# Nanobody mutations at the interface with a HesB/YadR/YfhF-family protein

The target is a bacterial HesB/YadR/YfhF-family protein.

Target sequence: MLTVTENAQSVVQGLTQGSPEESAGLRIAADDGQFAVTVVAAPQPDDVVVVAGNANVYVAGEVAPALEGQTLDAAETPDGVGFTLAQQA

Starting nanobody, numbered sequentially along the chain: EVQLVESGGGLVQAGGSLRLFCAASGFTVSSYTMAWLRQAPGKRREWVALINPGGETEYAKSVKDRFTISRDNAKNTVSLQMNSLKPEDTAIYFCAKWSNDGGHFMLSWGQGTQVTVSS

All structures and binding outcomes here are computed predictions, not measurements.

## 1. Mutant T33V/E58D

What does T33V/E58D do to the starting nanobody?

Result: The modelled interaction gets weaker, so the starting design remains the parent sequence. In CDR2, Glu58 rests against target Ala41 and hydrogen-bonds to its backbone, whereas the shorter Asp58 keeps only the bond. Val33 in CDR1 grazes target Thr38, where Thr33 has no steady partner. Packing against target Val39 and Pro78 also disappears, and neither mutation can be blamed alone.

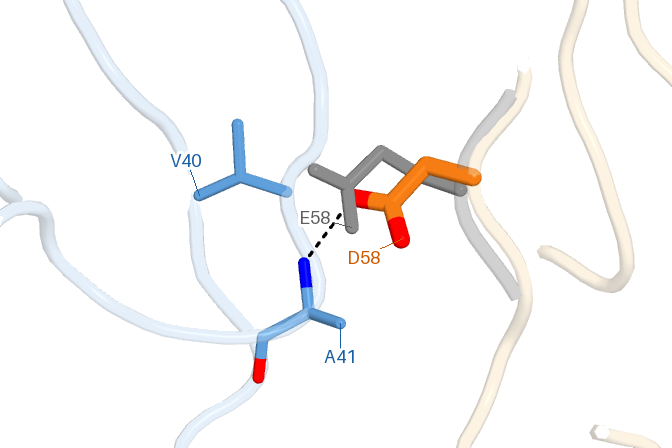
E58D beside target Val40 and Ala41, with the old side chain gray, the new one orange and target residues blue. Dashes in these pictures mark polar contacts in a single prediction; the text goes by what most predictions agree on, which may be fewer bonds.

## 2. Mutant W98Y

How does exchanging one aromatic for another in CDR3, W98Y, affect binding?

Result: It is predicted to diminish binding sharply and is dropped. The binder's Trp98 lies against target Val37, Thr38 and Phe83. The mutant cannot be placed reliably on the target, so its contacts are unknown, but tyrosine may be too small or polar for this largely hydrophobic patch.

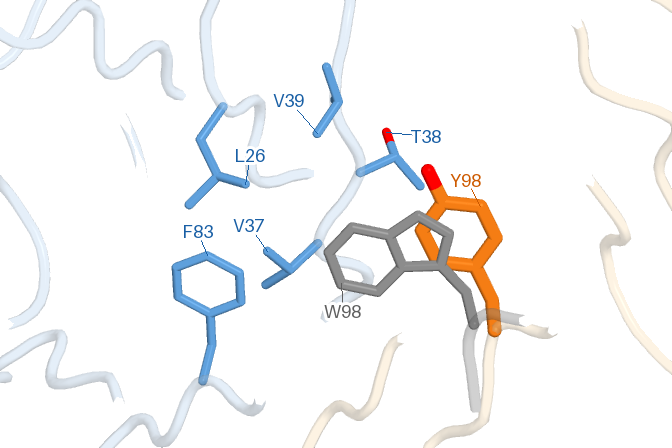
W98Y with target Leu26, Val37, Thr38, Val39 and Phe83.

## 3. Mutant P53R/S108T

What follows from changing both CDR2 and CDR3 with P53R/S108T?

Result: This is a better predicted binder and becomes the parent sequence. Pro53 has no steady target contact, but the long, positive Arg53 forms a salt bridge with target Asp31. Thr108, like the serine it replaces, only brushes target Asp79 and Gly80. The new charge pair is a plausible explanation, though this mutant does not isolate it.

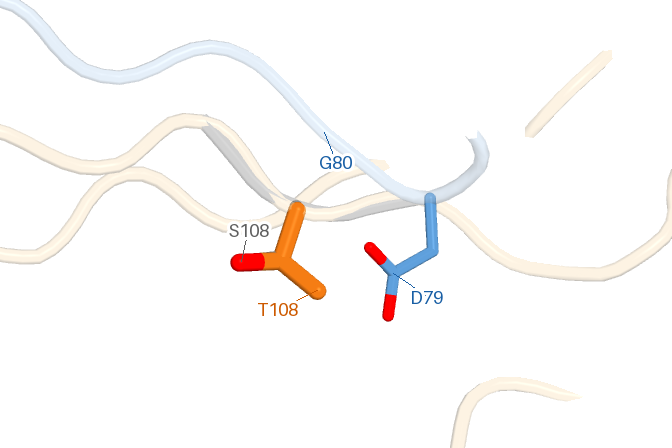
S108T next to target Asp79 and Gly80.

## 4. Mutant G103N/H104T

Does the adjacent CDR3 pair G103N/H104T help or hurt?

Result: It is expected to help, and both mutations join the parent sequence. Asn103 keeps glycine's backbone hydrogen bond to target Leu85 and adds packing against that residue. Thr104 sits against target Thr84, as histidine does. The added packing may outweigh the loss of binder Asn100's bond to target Phe35 and binder Met106's contact with target Val81, but the credit belongs to the pair.

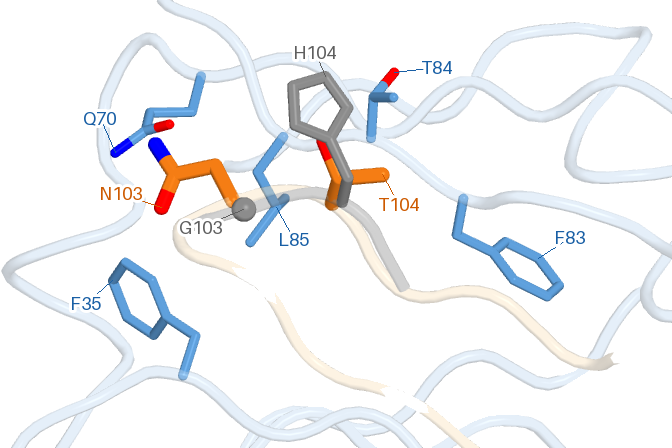
G103N/H104T among target Phe35, Gln70, Phe83, Thr84 and Leu85.

## 5. Mutant E58K

What happens when E58K reverses a charge in CDR2?

Result: The modelled interaction gets far weaker, and Glu58 stays. Glutamate can accept a hydrogen bond from the backbone of target Ala41, while lysine's charged amino group only donates. That difference may matter, although no dependable pose is available to confirm it.

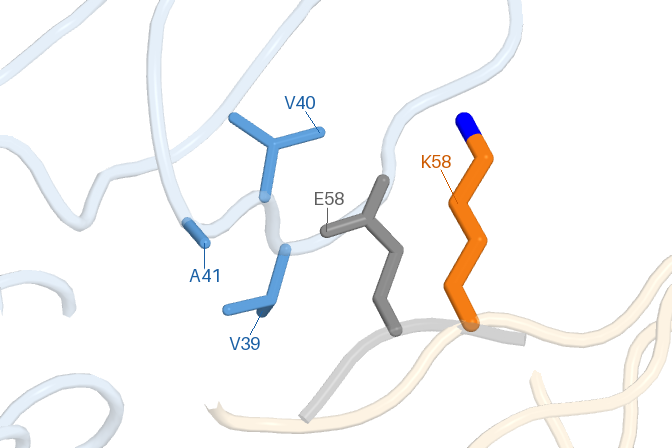
E58K near target Val39, Val40 and Ala41.

## 6. Mutant L50F/T108K

How does the binder fare with the added ring and positive charge of L50F/T108K?

Result: It is a poorer predicted binder, and the parent sequence stands. Phe50 meets target Val39 as leucine does. Lys108 turns a light touch on target Asp79 into a salt bridge, and binder Trp47 gains contact with target Thr16. These gains leave the decline unexplained and show that a new salt bridge guarantees nothing.

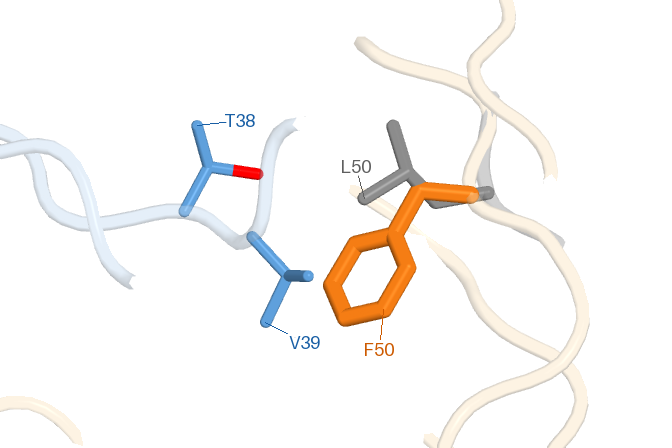
L50F beside target Thr38 and Val39.

## 7. Mutant W98Q/N100M

What is the effect of W98Q/N100M in CDR3?

Result: The pair is expected to hurt greatly and is not kept. Gln98 hydrogen-bonds to the backbone of target Val37 but lacks tryptophan's broad packing. Met100 skims target Gln34 and Phe35, much as Asn100 skims Phe35 through Val37. Elsewhere, the binder loses packing against target Ala41, Leu85 and Leu15. Together with W98Y, this suggests that the large indole ring supports the wider interface.

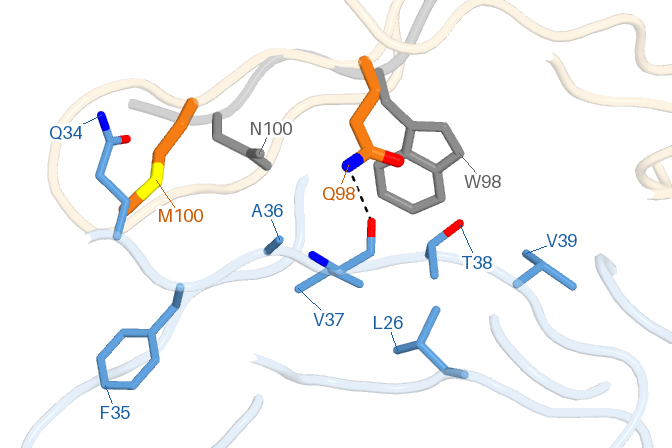
W98Q/N100M with target Leu26 and the stretch from Gln34 to Val39.

## 8. Mutant N100W/T104V

Which way does the more hydrophobic pair N100W/T104V move the prediction?

Result: The modelled interaction weakens, leaving the parent sequence unchanged. Trp100 trades asparagine's light contacts along the target strand for a hydrogen bond to target Gln34, while Val104 still meets target Thr84. The binder's Trp98 and Met106 even gain contacts, so the interface offers no clear cause.

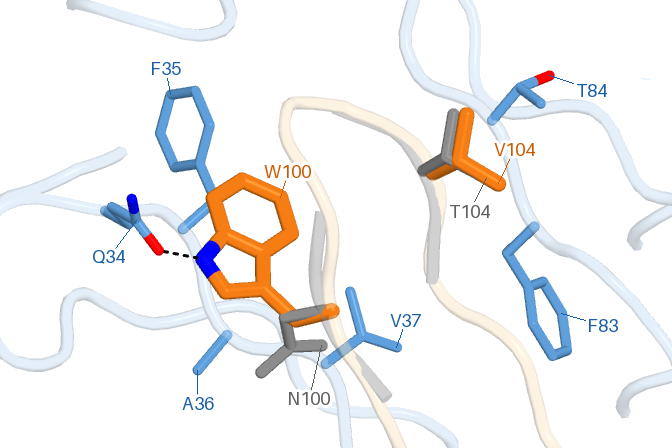
N100W/T104V with target Gln34 through Val37, Phe83 and Thr84.

## 9. Mutant G102I/T108L

What do two larger aliphatic side chains, G102I/T108L, bring to CDR3?

Result: Predicted binding stays about the same, and neither is adopted. Gly102 has no steady partner, and Ile102 only grazes target Gln34. Leu108 brushes target Asp79 and Gly80 as threonine does. Although binder Asn100 gains contacts with target Ala36 and Val37, the mutated side chains probably bury too little surface to matter.

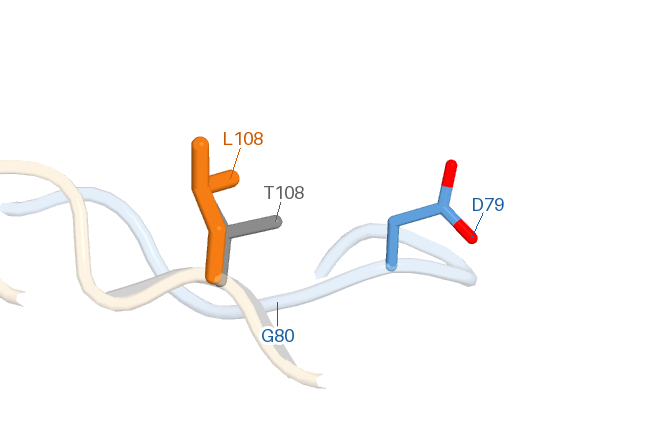
T108L alongside target Asp79 and Gly80.

## 10. Mutant N100L

How does leucine compare with the similarly sized asparagine in N100L?

Result: The mutation is predicted to diminish binding, so Asn100 remains. Leu100 leans on target Gln34 instead of skimming Phe35 through Val37. The binder gains packing at target Val81 and Gly82, but its Asn103 loses packing on target Leu85. Since the methionine and tryptophan mutants also fall short, a small amide able to bond with the target backbone may suit this position best.

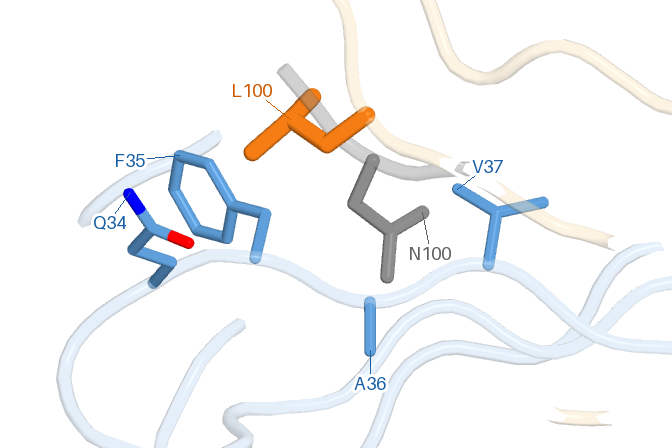
N100L beside target Gln34, Phe35, Ala36 and Val37.

## 11. Mutant R53Q/F105Y

What comes of removing a charge and adding a hydroxyl with R53Q/F105Y?

Result: A much poorer predicted binder emerges and is set aside. In the parent sequence, Arg53 pairs with target Asp31, and Phe105 nestles among target Phe35, Val37, Phe83 and Leu85. Glutamine cannot form that salt bridge, and tyrosine's hydroxyl may be costly in such nonpolar surroundings. The mutant has no reliable pose, and either mutation could be responsible.

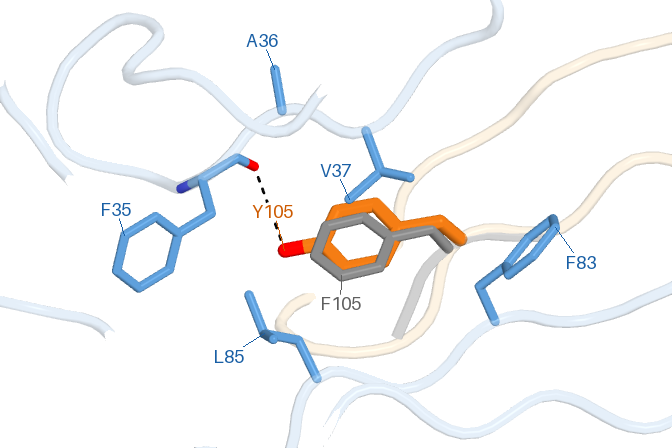
F105Y among target Phe35, Ala36, Val37, Phe83 and Leu85.

## 12. Mutant L50D

What happens when L50D replaces a hydrophobic CDR2 residue with an acid?

Result: The mutation is predicted to boost binding and enters the parent sequence. Leu50 rests on target Val39, whereas Asp50 only just reaches target Thr38 and Val39. Meanwhile, the binder's framework Glu46 gains a hydrogen bond to the backbone of target Gly18. Leucine's packing appears dispensable, and the smaller residue may let the framework settle more favorably.

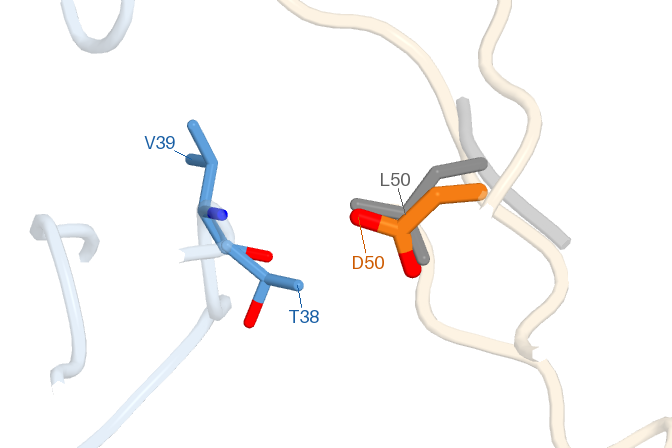
L50D next to target Thr38 and Val39.

## 13. Mutant F105R

How does the interface respond to a charged CDR3 residue in F105R?

Result: The modelled interaction becomes much weaker, and Phe105 is retained. Its ring contacts a hydrophobic cluster on the target while its backbone bonds to target Phe83. No trustworthy pose emerges with arginine, but burying a charge there is probably unfavorable, consistent with the mutant carrying F105Y.

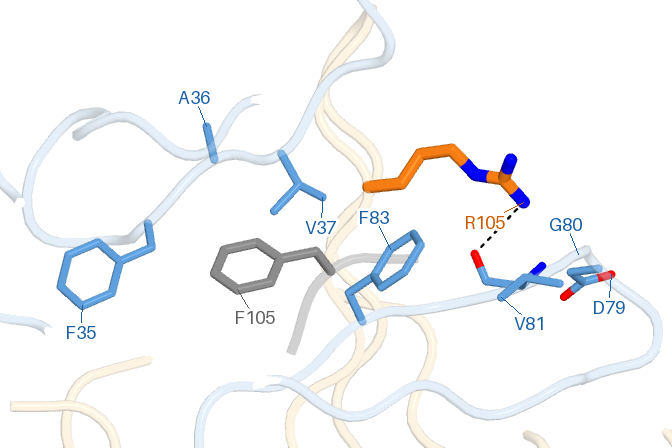
F105R with target Phe35 through Val37, Asp79 through Val81, and Phe83.

## 14. Mutant N103Y/L107S

What does N103Y/L107S do by enlarging one CDR3 side chain and shrinking another?

Result: It is expected to hurt badly and is discarded. In the parent sequence, Asn103 lies against target Leu85, while Leu107 covers target Leu15 and Val81. Serine would offer little of that hydrophobic cover, and tyrosine might crowd its neighbors. Both ideas are tentative because the mutant's placement is uncertain.

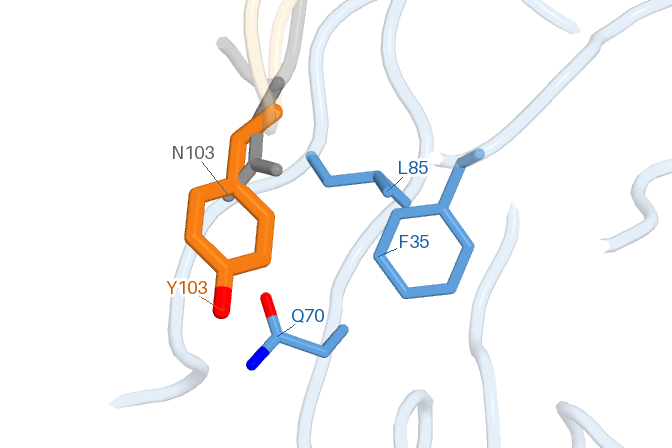
N103Y near target Phe35, Gln70 and Leu85.

## 15. Mutant T104S/L107Y

Where does T104S/L107Y stand relative to the parent sequence?

Result: It is a far poorer predicted binder and is not carried forward. Ser104 loosens threonine's contact with target Thr84. Tyr107 preserves leucine's contacts, including the backbone bond to target Val81, and also reaches target Val39. Binder Trp98 loses target Thr38 but gains a bond to target Val37. The bulkier ring may disturb the fit, though the contacts do not explain so large a drop.

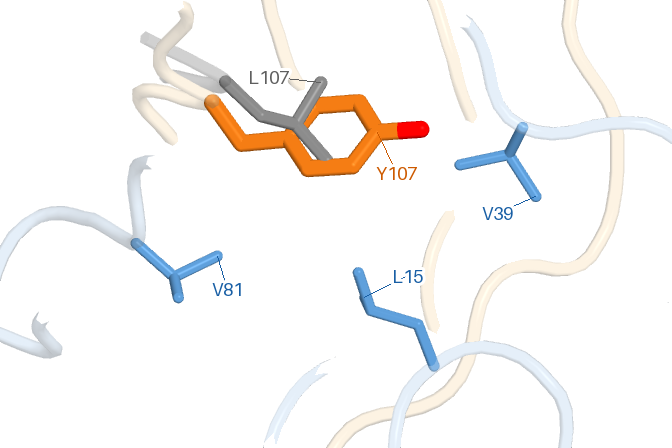
L107Y with target Leu15, Val39 and Val81.

## 16. Mutant T104S/T108S

What is the effect of removing two methyl groups with T104S/T108S?

Result: The modelled interaction is essentially unchanged, and the parent sequence keeps both threonines. They rest against target Thr84 and Asp79 respectively, where the serines make only glancing contact. This tolerance points to L107Y as the likely problem in mutant 15, and to P53R as the likelier benefit in mutant 3.

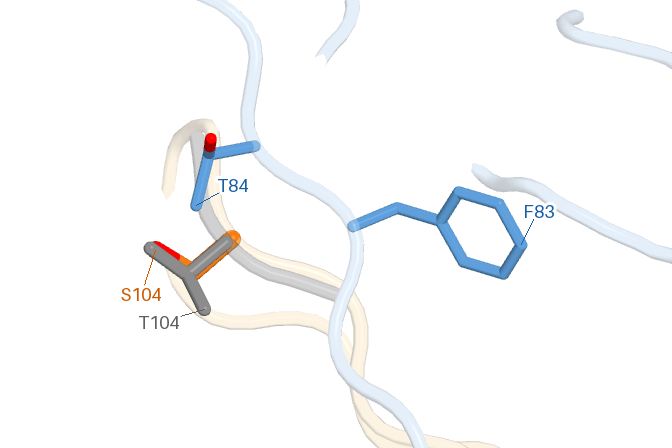
T104S beside target Phe83 and Thr84.

## What this target wants from a binder

The best design is mutant 12, which carries L50D/P53R/G103N/H104T/S108T. It is a far better predicted binder than the start, with a confidently modelled interface.

Final sequence: EVQLVESGGGLVQAGGSLRLFCAASGFTVSSYTMAWLRQAPGKRREWVADINRGGETEYAKSVKDRFTISRDNAKNTVSLQMNSLKPEDTAIYFCAKWSNDGNTFMLTWGQGTQVTVSS

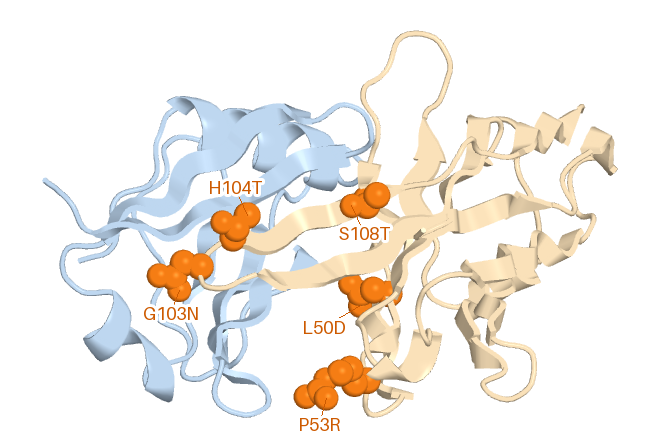
The whole final complex, with the target pale blue, the binder pale orange and side chains that differ from the start as orange spheres.

The predictions favor a binder whose residues 103, 105, 107 and 109 form backbone hydrogen bonds with target Leu85, Phe83, Val81 and Asp79. Hydrophobic side chains appear to anchor this arrangement: a large indole at Trp98, a nonpolar ring at Phe105 and an aliphatic chain at Leu107. The binder's framework Arg44, Glu46, Trp47 and Trp109 also contact the target, but no mutant tests them.

Around this core, the predictions favor polar binder residues: a small acid at 50, arginine at 53 opposite target Asp31, glutamate at 58 reaching target Ala41, and asparagines at 100 and 103. Support for Arg53 and Asn103 comes only from paired mutations. Binder positions 104 and 108 appear to accept either serine or threonine.

The predictions argue against replacing the binder's three hydrophobic anchors, even with tyrosine, against reversing the charge at 58, and against hydrophobic side chains at 100. Extra contacts alone do not ensure stronger predicted binding.